Tuning a nanobody against ribosomal protein uS17

The starting design is a 117-residue nanobody that lies against strands and an adjoining loop of the small ribosomal subunit protein uS17 from Acidithiobacillus ferrooxidans. Every structure and binding outcome here is computed, and none is measured.

Target sequence: MTEAKNPRSLVGTVVSNLMDKSIVVNVERRIQHPLYKKYIRRSKKFHAHDAENICHIGDIVKIEECRPLSKTKSWRLVSVLAEGVIEGDNA

Starting nanobody: EVQLVESGGGLVQPGGSLTLSCAASGFTISDKYMAWYRQAPGKKRELVAFIDDGGFTTYMDSVKGRFTISRDNAKNSVYLQMNSLRAEDTAVYYCAAFDDSVRENSWGQGTLVTVSS

Backbone model:
Amino acid sequence: MTEAKNPRSLVGTVVSNLMDKSIVVNVERRIQHPLYKKYIRRSKKFHAHDAENICHIGDIVKIEECRPLSKTKSWRLVSVLAEGVIEGDNA
Amino acid sequence: EVQLVESGGGLVQPGGSLTLSCAASGFTISDKYMAWYRQAPGKKRELVAFIDDGGFTTYMDSVKGRFTISRDNAKNSVYLQMNSLRAEDTAVYYCAAFDDSVRENSWGQGTLVTVSS
């Protein structure tokens, strides 16, 4: 069995953080239809591990492929790239 | 020296359209993630639109279908097309740049958008 050296990474939006240490990330890609040469939107939801429960709905995150943690979780949080809402001085 | 300069804000009627521009200098945006945030008076700064280095885009729910973020790497600029504007879109809009290897964001000074009937 060959281990992956460079795990695949994806960028998406957190759409759920309801489960402890888990997030659901929506990843959209724009692809050109091979026959019609028009852009088609493709989206897919990925379940990822958020060990520290740091993600909030609306955050833009990077996730990477990892060894399966469960049947539905083969991804883990790498970083929060952009917070959906900036806390602090606004209050 | 890194700078982001927003422009294109102004007064517009509900239902109207406006295009914001963000010109970057001191760095090349081609390998950066870019975003627009907005801040209304008395509210927190919130993400409006995000675009990655490969052209993936995402939007806050309230602007989906009305706003479009785009980038022009040749002009080192990012744009926000705002259509079907509503009074609740009134805010100062900020451009931001991000990258995996850099800990801190770069922010512009903002451009005011006022949607008033």

Residues are numbered sequentially along each chain, without an antibody scheme. The nanobody's framework holds the target's loop: Arg45 and Leu47 form backbone hydrogen bonds with target Ile86 and Gly84, Tyr37 bonds to the backbone of target Glu83, and Lys44 forms a salt bridge with target Glu87.

The variable loops, or CDRs, cover the strands. Tyr33 rests on target Leu81, Phe50 on target Ile60 and Ala82, and Phe98 on that same alanine. Phe56 meets target Val11 and Glu28, while Thr58 hydrogen-bonds to target Thr13 and touches Ile60. Each round makes swaps in the best nanobody so far, called the reference.

Round 1, Tyr33→Met: predicted binding holds steady versus the reference. Methionine lies against target Leu81 as the CDR1 tyrosine does, suggesting that this contact can do without a ring. Nanobody Phe56 loses touch with target Glu28, and Tyr33 stays.

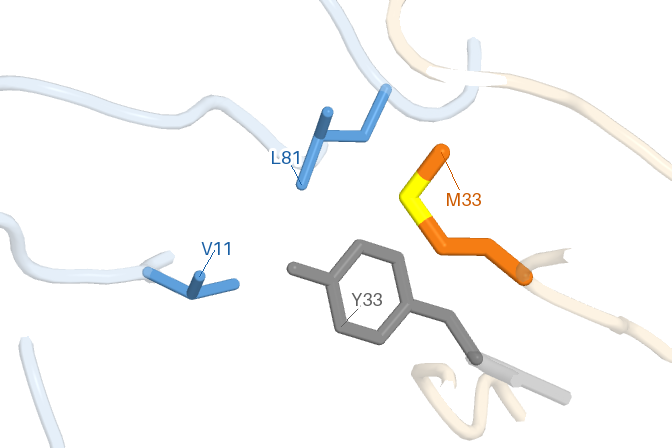
Tyr33→Met near target Val11 and Leu81, with the old side chain gray, the new one orange and target residues blue. Only one of the repeated predictions is pictured each time, with dashes for its possible hydrogen bonds; the text counts only contacts that most of the models share.

In round 2, the Phe50→Ile variant is predicted to lose affinity for the target. The CDR2 phenylalanine covers target Ile60 and Ala82, whereas the variant cannot be placed reliably. A smaller, branched side chain may fill this nonpolar patch less well, and Phe50 remains.

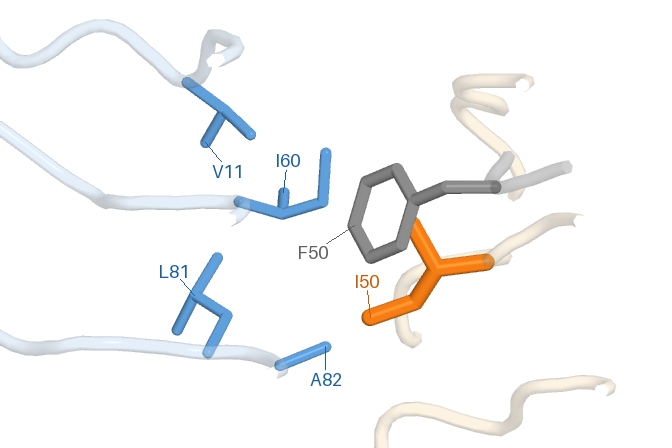
Phe50→Ile near target Val11, Ile60, Leu81 and Ala82.

Given Asp52→Glu in round 3, the variant is expected to surpass the reference in binding. The CDR2 aspartate only grazes target Val11 and Arg29, while glutamate settles against Val11. Its extra methylene gives more reach with the same charge, which may improve the fit. This variant becomes the reference.

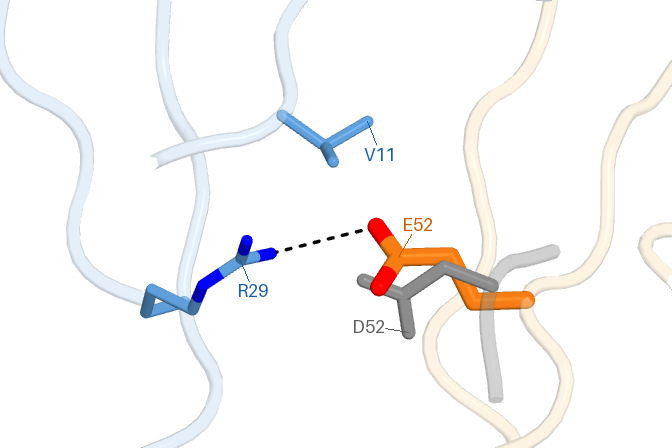
Asp52→Glu beside target Val11 and Arg29.

Round 4 brings Asn105→Trp, and the modelled nanobody binds as before. The CDR3 asparagine has no lasting partner, but tryptophan hydrogen-bonds to the backbone of target Leu81 and lies over Leu81 and Ala82. Nanobody Phe98 loses its own contact with that alanine, perhaps cancelling the gain. The swap is not kept.

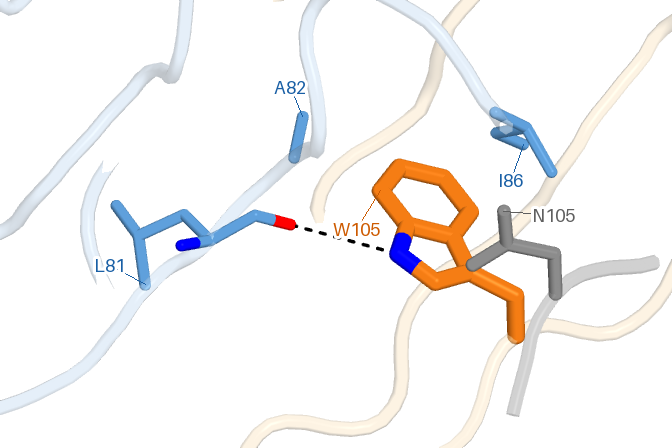
Asn105→Trp near target Leu81, Ala82 and Ile86.

Round 5 puts Tyr33→Thr/Phe50→Leu/Phe56→Leu in the nanobody: a far poorer binder, by prediction. In the reference, Tyr33 covers target Leu81, Phe50 covers target Ile60 and Ala82, and Phe56 now lies along target Glu28, Arg29, Arg30 and Arg41. Without these rings, no dependable pose emerges. Round 2 makes position 50 a suspect, but the effects cannot be separated.

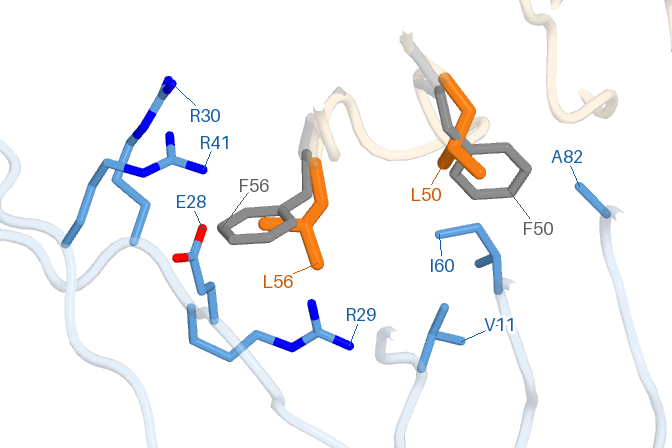
Phe50→Leu/Phe56→Leu overlaid on the reference pose, near target Glu28, Arg30, Ile60 and Ala82.

Round 6, Phe56→His: computed binding stays level with the reference. The smaller, more polar ring keeps target Arg29 but gives up Glu28, Arg30 and Arg41. The broad contact of this CDR2 phenylalanine seems to contribute little, though it stays for now.

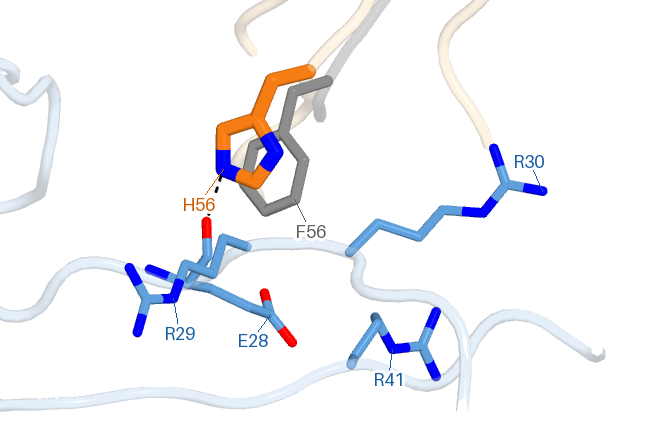
Phe56→His beside target Glu28, Arg29, Arg30 and Arg41.

The Glu52→Ile variant of round 7 is predicted to keep the reference's affinity. Isoleucine is uncharged and only brushes target Val11, where glutamate rests against it. Neither the charge nor that packing appears essential, so the contacts do not fully explain round 3. Glu52 stays.

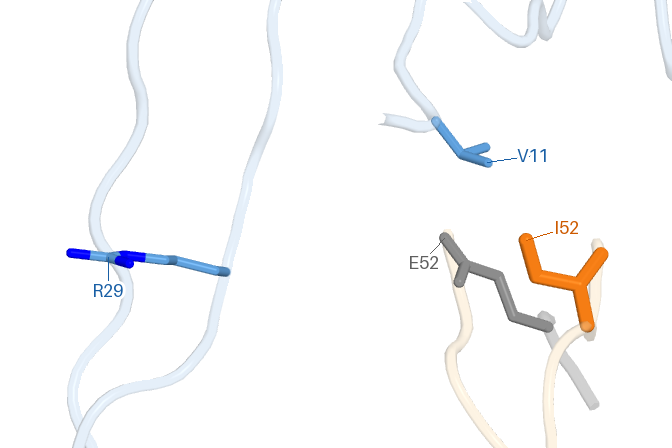
Glu52→Ile beside target Val11 and Arg29.

Given Phe50→Leu/Thr57→Tyr/Phe98→Val in round 8, the variant is expected to fall far short of the reference in binding. Beforehand, Phe50 touches target Ile60, both rings touch target Ala82, and Thr57 in CDR2 bonds through its backbone to target Arg41. Afterward, the nanobody has no trustworthy placement. Shrinking both rings may uncover the nonpolar patch, though no single swap can be blamed.

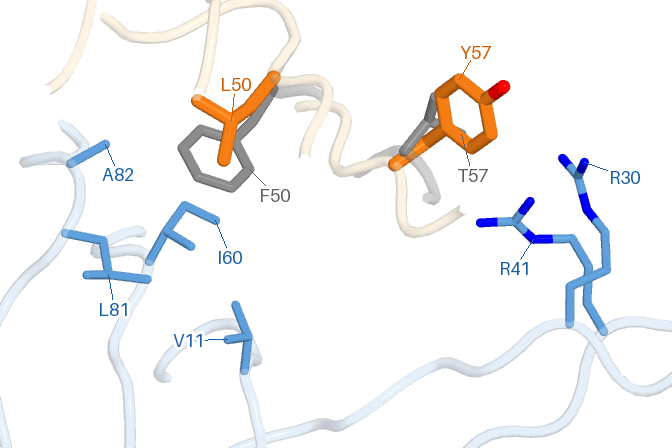
Phe50→Leu/Thr57→Tyr overlaid on the reference pose, near target Arg41, Ile60, Leu81 and Ala82.

With Phe56→Asp in round 9, the nanobody is predicted to bind about as readily as before. The ring's contact with target Glu28, Arg29, Arg30 and Arg41 dwindles to a glancing touch on Arg30. A negative charge near these arginines brings no evident advantage, and the reference stands.

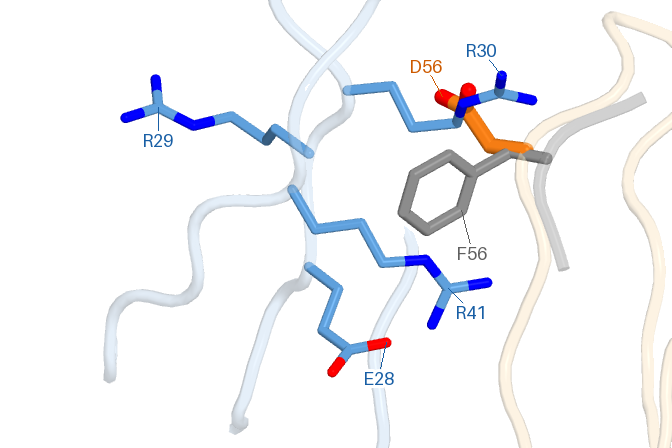
Phe56→Asp near target Glu28, Arg29, Arg30 and Arg41.

Round 10 puts Phe56→Asn in the nanobody: likely on par with the reference in computed binding. The small, neutral amide just skims target Glu28 and abandons the ring's other partners. Covering this charged stretch again appears optional, and nothing is carried forward.

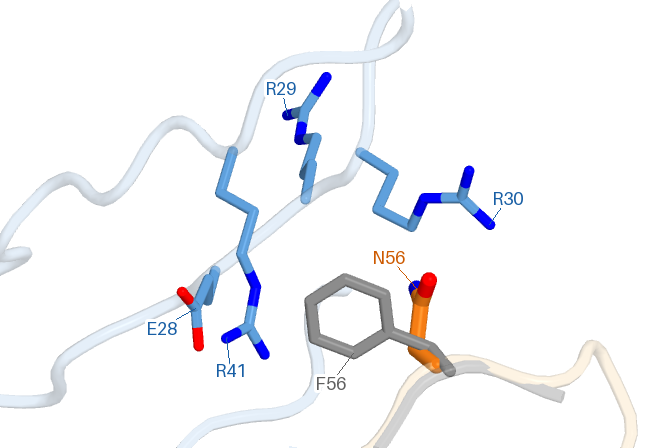
Phe56→Asn near target Glu28, Arg29, Arg30 and Arg41.

Round 11, Val102→Tyr: predicted binding holds steady. The CDR3 valine hardly reaches target Val80, while the larger tyrosine rests on it. Added nonpolar contact does not necessarily make a better design, and Val102 remains.

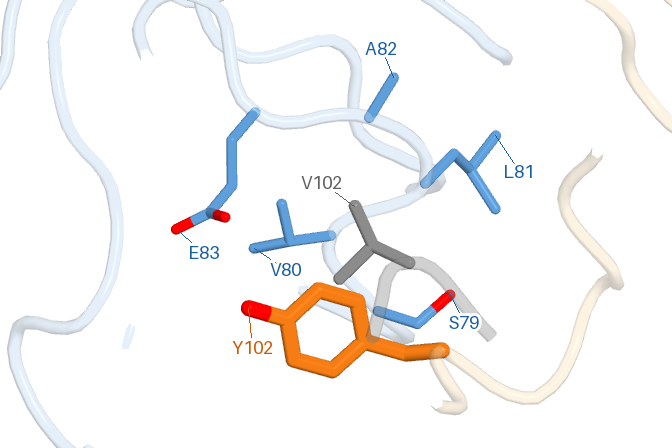
Val102→Tyr alongside target Ser79 through Glu83.

In round 12, the Lys32→Arg variant is predicted to gain affinity. Neither positive side chain holds a steady target contact from this CDR1 position, so any benefit is probably indirect. Elsewhere, nanobody Arg103 gains a hydrogen bond to the backbone of target Val78, Leu47 picks up target Ala82, and Phe98 shifts from target Ala82 to Leu81. The contacts do not show why these follow. Arg32 joins Glu52 in the reference.

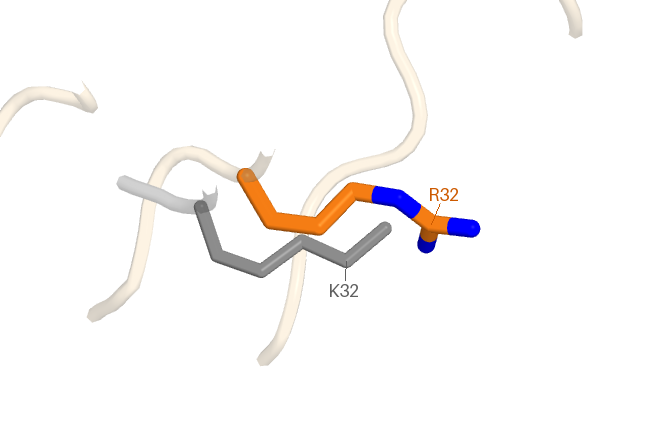
Lys32→Arg, with no target residue close enough to draw.

Given Phe56→Tyr in round 13, the variant is expected to equal the reference in binding. Phenylalanine now touches only target Glu28. Tyrosine, with its added hydroxyl, keeps that contact, hydrogen-bonds to Glu28 and reaches target Arg30. The new bond may merely replace one with water, and the swap is set aside.

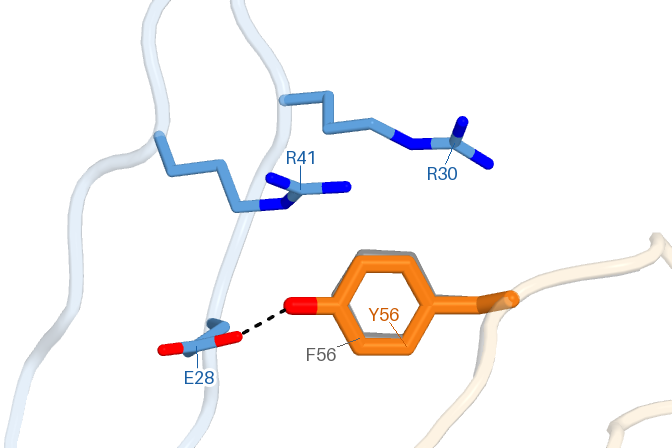
Phe56→Tyr beside target Glu28, Arg30 and Arg41.

Round 14 brings Glu52→Asp/Thr58→Tyr/Arg103→Glu, and the modelled nanobody binds far less readily. Position 52 lets go of target Val11, while Tyr58 in CDR2 keeps the threonine's contact with target Ile60. In CDR3, position 103 loses both its bond to the backbone of target Val78 and its contact with Ser79. Either position 52 or 103 could matter, but this round isolates neither.

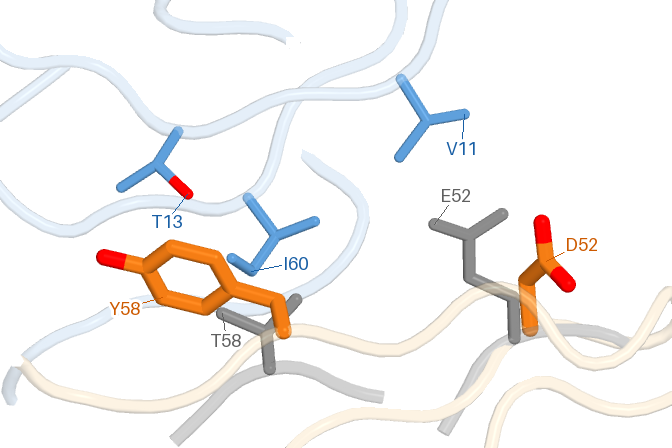
Glu52→Asp/Thr58→Tyr near target Val11, Thr13 and Ile60.

Round 15 puts Thr58→Arg/Phe98→Tyr/Asn105→Ala in the nanobody: a predicted match for the reference. The long Arg58 retains target Ile60 and extends to Val11, touching it and bonding to its backbone. Tyr98 keeps the ring's place on target Leu81, position 105 still lacks a steady partner, and nanobody Asp100 gains contact with that leucine. The additions bring no clear net benefit, and none is kept.

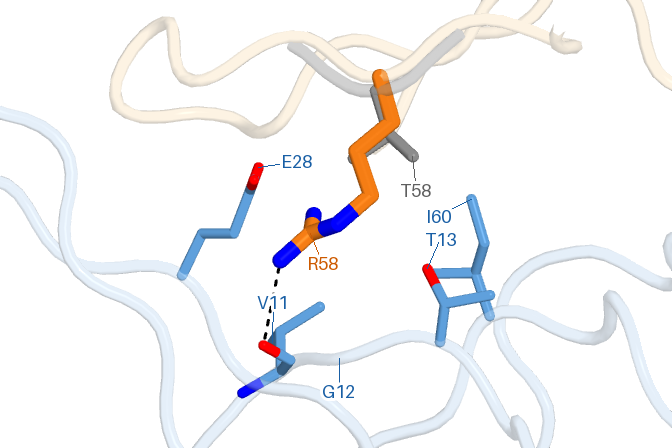
Thr58→Arg near target Val11, Gly12, Thr13, Glu28 and Ile60.

Round 16, Glu52→Asp/Phe98→Tyr/Arg103→Glu: predicted binding deteriorates sharply. Position 52 again releases target Val11, and position 103 releases target Val78 and Ser79. The ring at 98, previously seated on target Leu81, only grazes it and Val80. Nanobody Asp100 also loses a salt bridge with target Lys62, suggesting a wider loosening of CDR3.

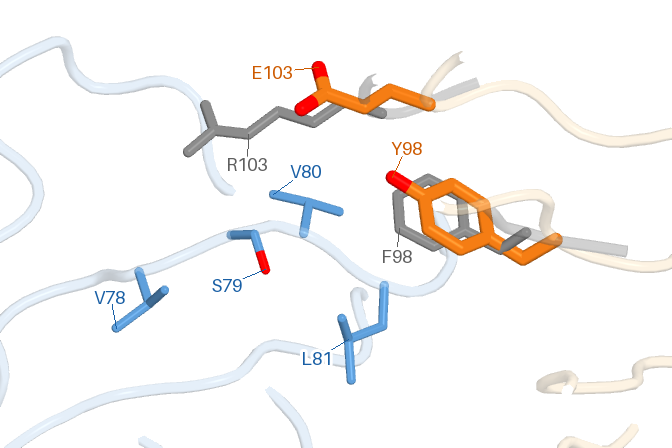
Phe98→Tyr/Arg103→Glu alongside target Val78 through Leu81.

In round 17, the Arg103→Glu variant is predicted to lose a great deal of affinity. Arginine can donate a hydrogen bond to the backbone carbonyl of target Val78 while leaning on Ser79. The shorter, negative glutamate cannot donate that bond, and both contacts vanish. Nanobody Phe98 slips from target Leu81 back to Ala82, which nanobody Leu47 releases. This swap alone could account for the losses in rounds 14 and 16, and Arg103 stays.

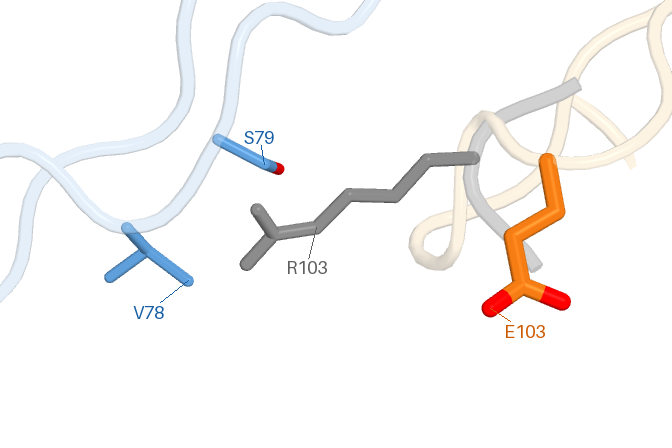
Arg103→Glu beside target Val78 and Ser79.

Given Phe56→Gln/Phe98→Tyr/Asp100→Leu in round 18, the variant is expected to surpass the reference in binding. Gln56 gives up target Glu28, while Tyr98 stays on target Leu81 and adds a hydrogen bond to Ser79. In CDR3, Leu100 trades the aspartate's salt bridge to target Lys62 and bond to Ser79 for light touches on those residues and Leu81. Tyrosine may satisfy the serine without the cost of partly burying a charge, but no swap is isolated. All three carry forward.

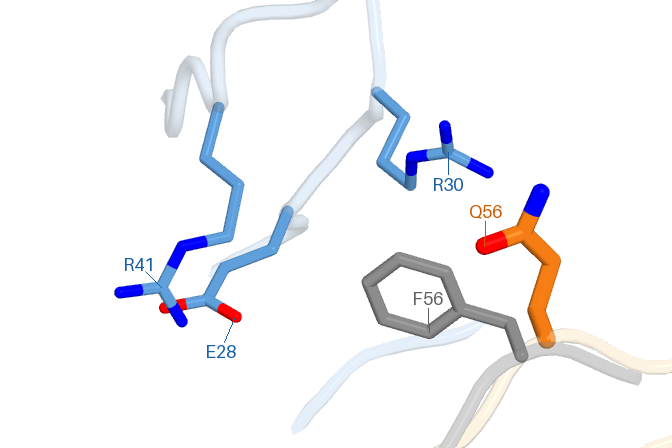
Phe56→Gln near target Glu28, Arg30 and Arg41.

With Phe50→Arg/Tyr98→Asn/Leu100→Ile in round 19, the nanobody is predicted to bind far less readily. In the reference, Phe50 covers target Ile60, Leu81 and Ala82, Tyr98 holds target Ser79 and Leu81, and Leu100 makes only light contact. The variant finds no reliable pose. Putting a charge on the nonpolar patch and removing the tyrosine ring are both plausible causes, and the reference stands.

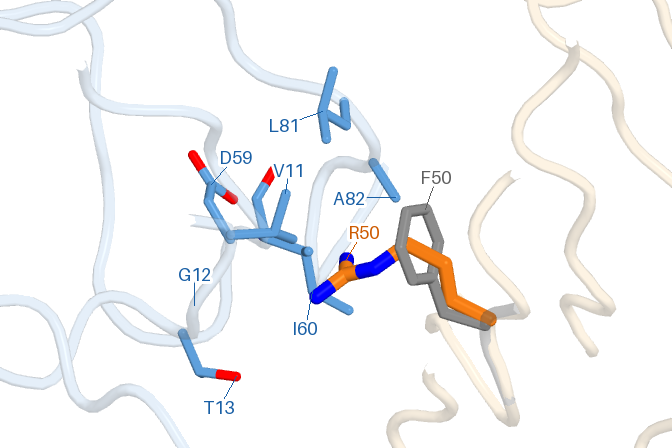
Phe50→Arg overlaid on the reference pose, near target Val11, Ile60, Leu81 and Ala82.

The best design overall comes from round 18 and carries Lys32→Arg/Asp52→Glu/Phe56→Gln/Phe98→Tyr/Asp100→Leu. Its predicted binding is far better than the start's, with moderate confidence in the modelled interface.

Final nanobody: EVQLVESGGGLVQPGGSLTLSCAASGFTISDRYMAWYRQAPGKKRELVAFIEDGGQTTYMDSVKGRFTISRDNAKNSVYLQMNSLRAEDTAVYYCAAYDLSVRENSWGQGTLVTVSS

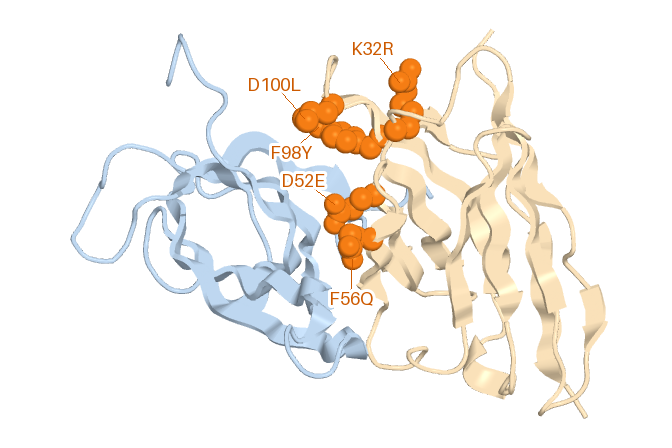
The final complex, with the target pale blue, the nanobody pale orange and side chains that differ from the start as orange spheres.

The predictions favor a binder that covers the nonpolar patch of target Ile60, Leu81 and Ala82 and offers hydrogen bonds to nearby Val78 and Ser79. On the nanobody, single swaps support an aromatic Phe50 for the patch and a long donor, Arg103, for the backbone. They also favor Arg32 over lysine and Glu52 over aspartate, for less clear reasons. Tyr98 and Leu100 are favored as part of a set with Gln56.

Framework Tyr37, Lys44, Arg45 and Leu47 hold the target's Glu83 to Glu87 loop in both the starting and final models, though no round tests them. Nanobody position 33 accepts tyrosine or methionine, position 56 tolerates aromatic, polar and acidic side chains, and extra bulk at 102 or 105 adds little. The predictions argue against an acid at 103, against replacing the ring at 50 with an aliphatic or charged side chain, and against removing several interface rings at once.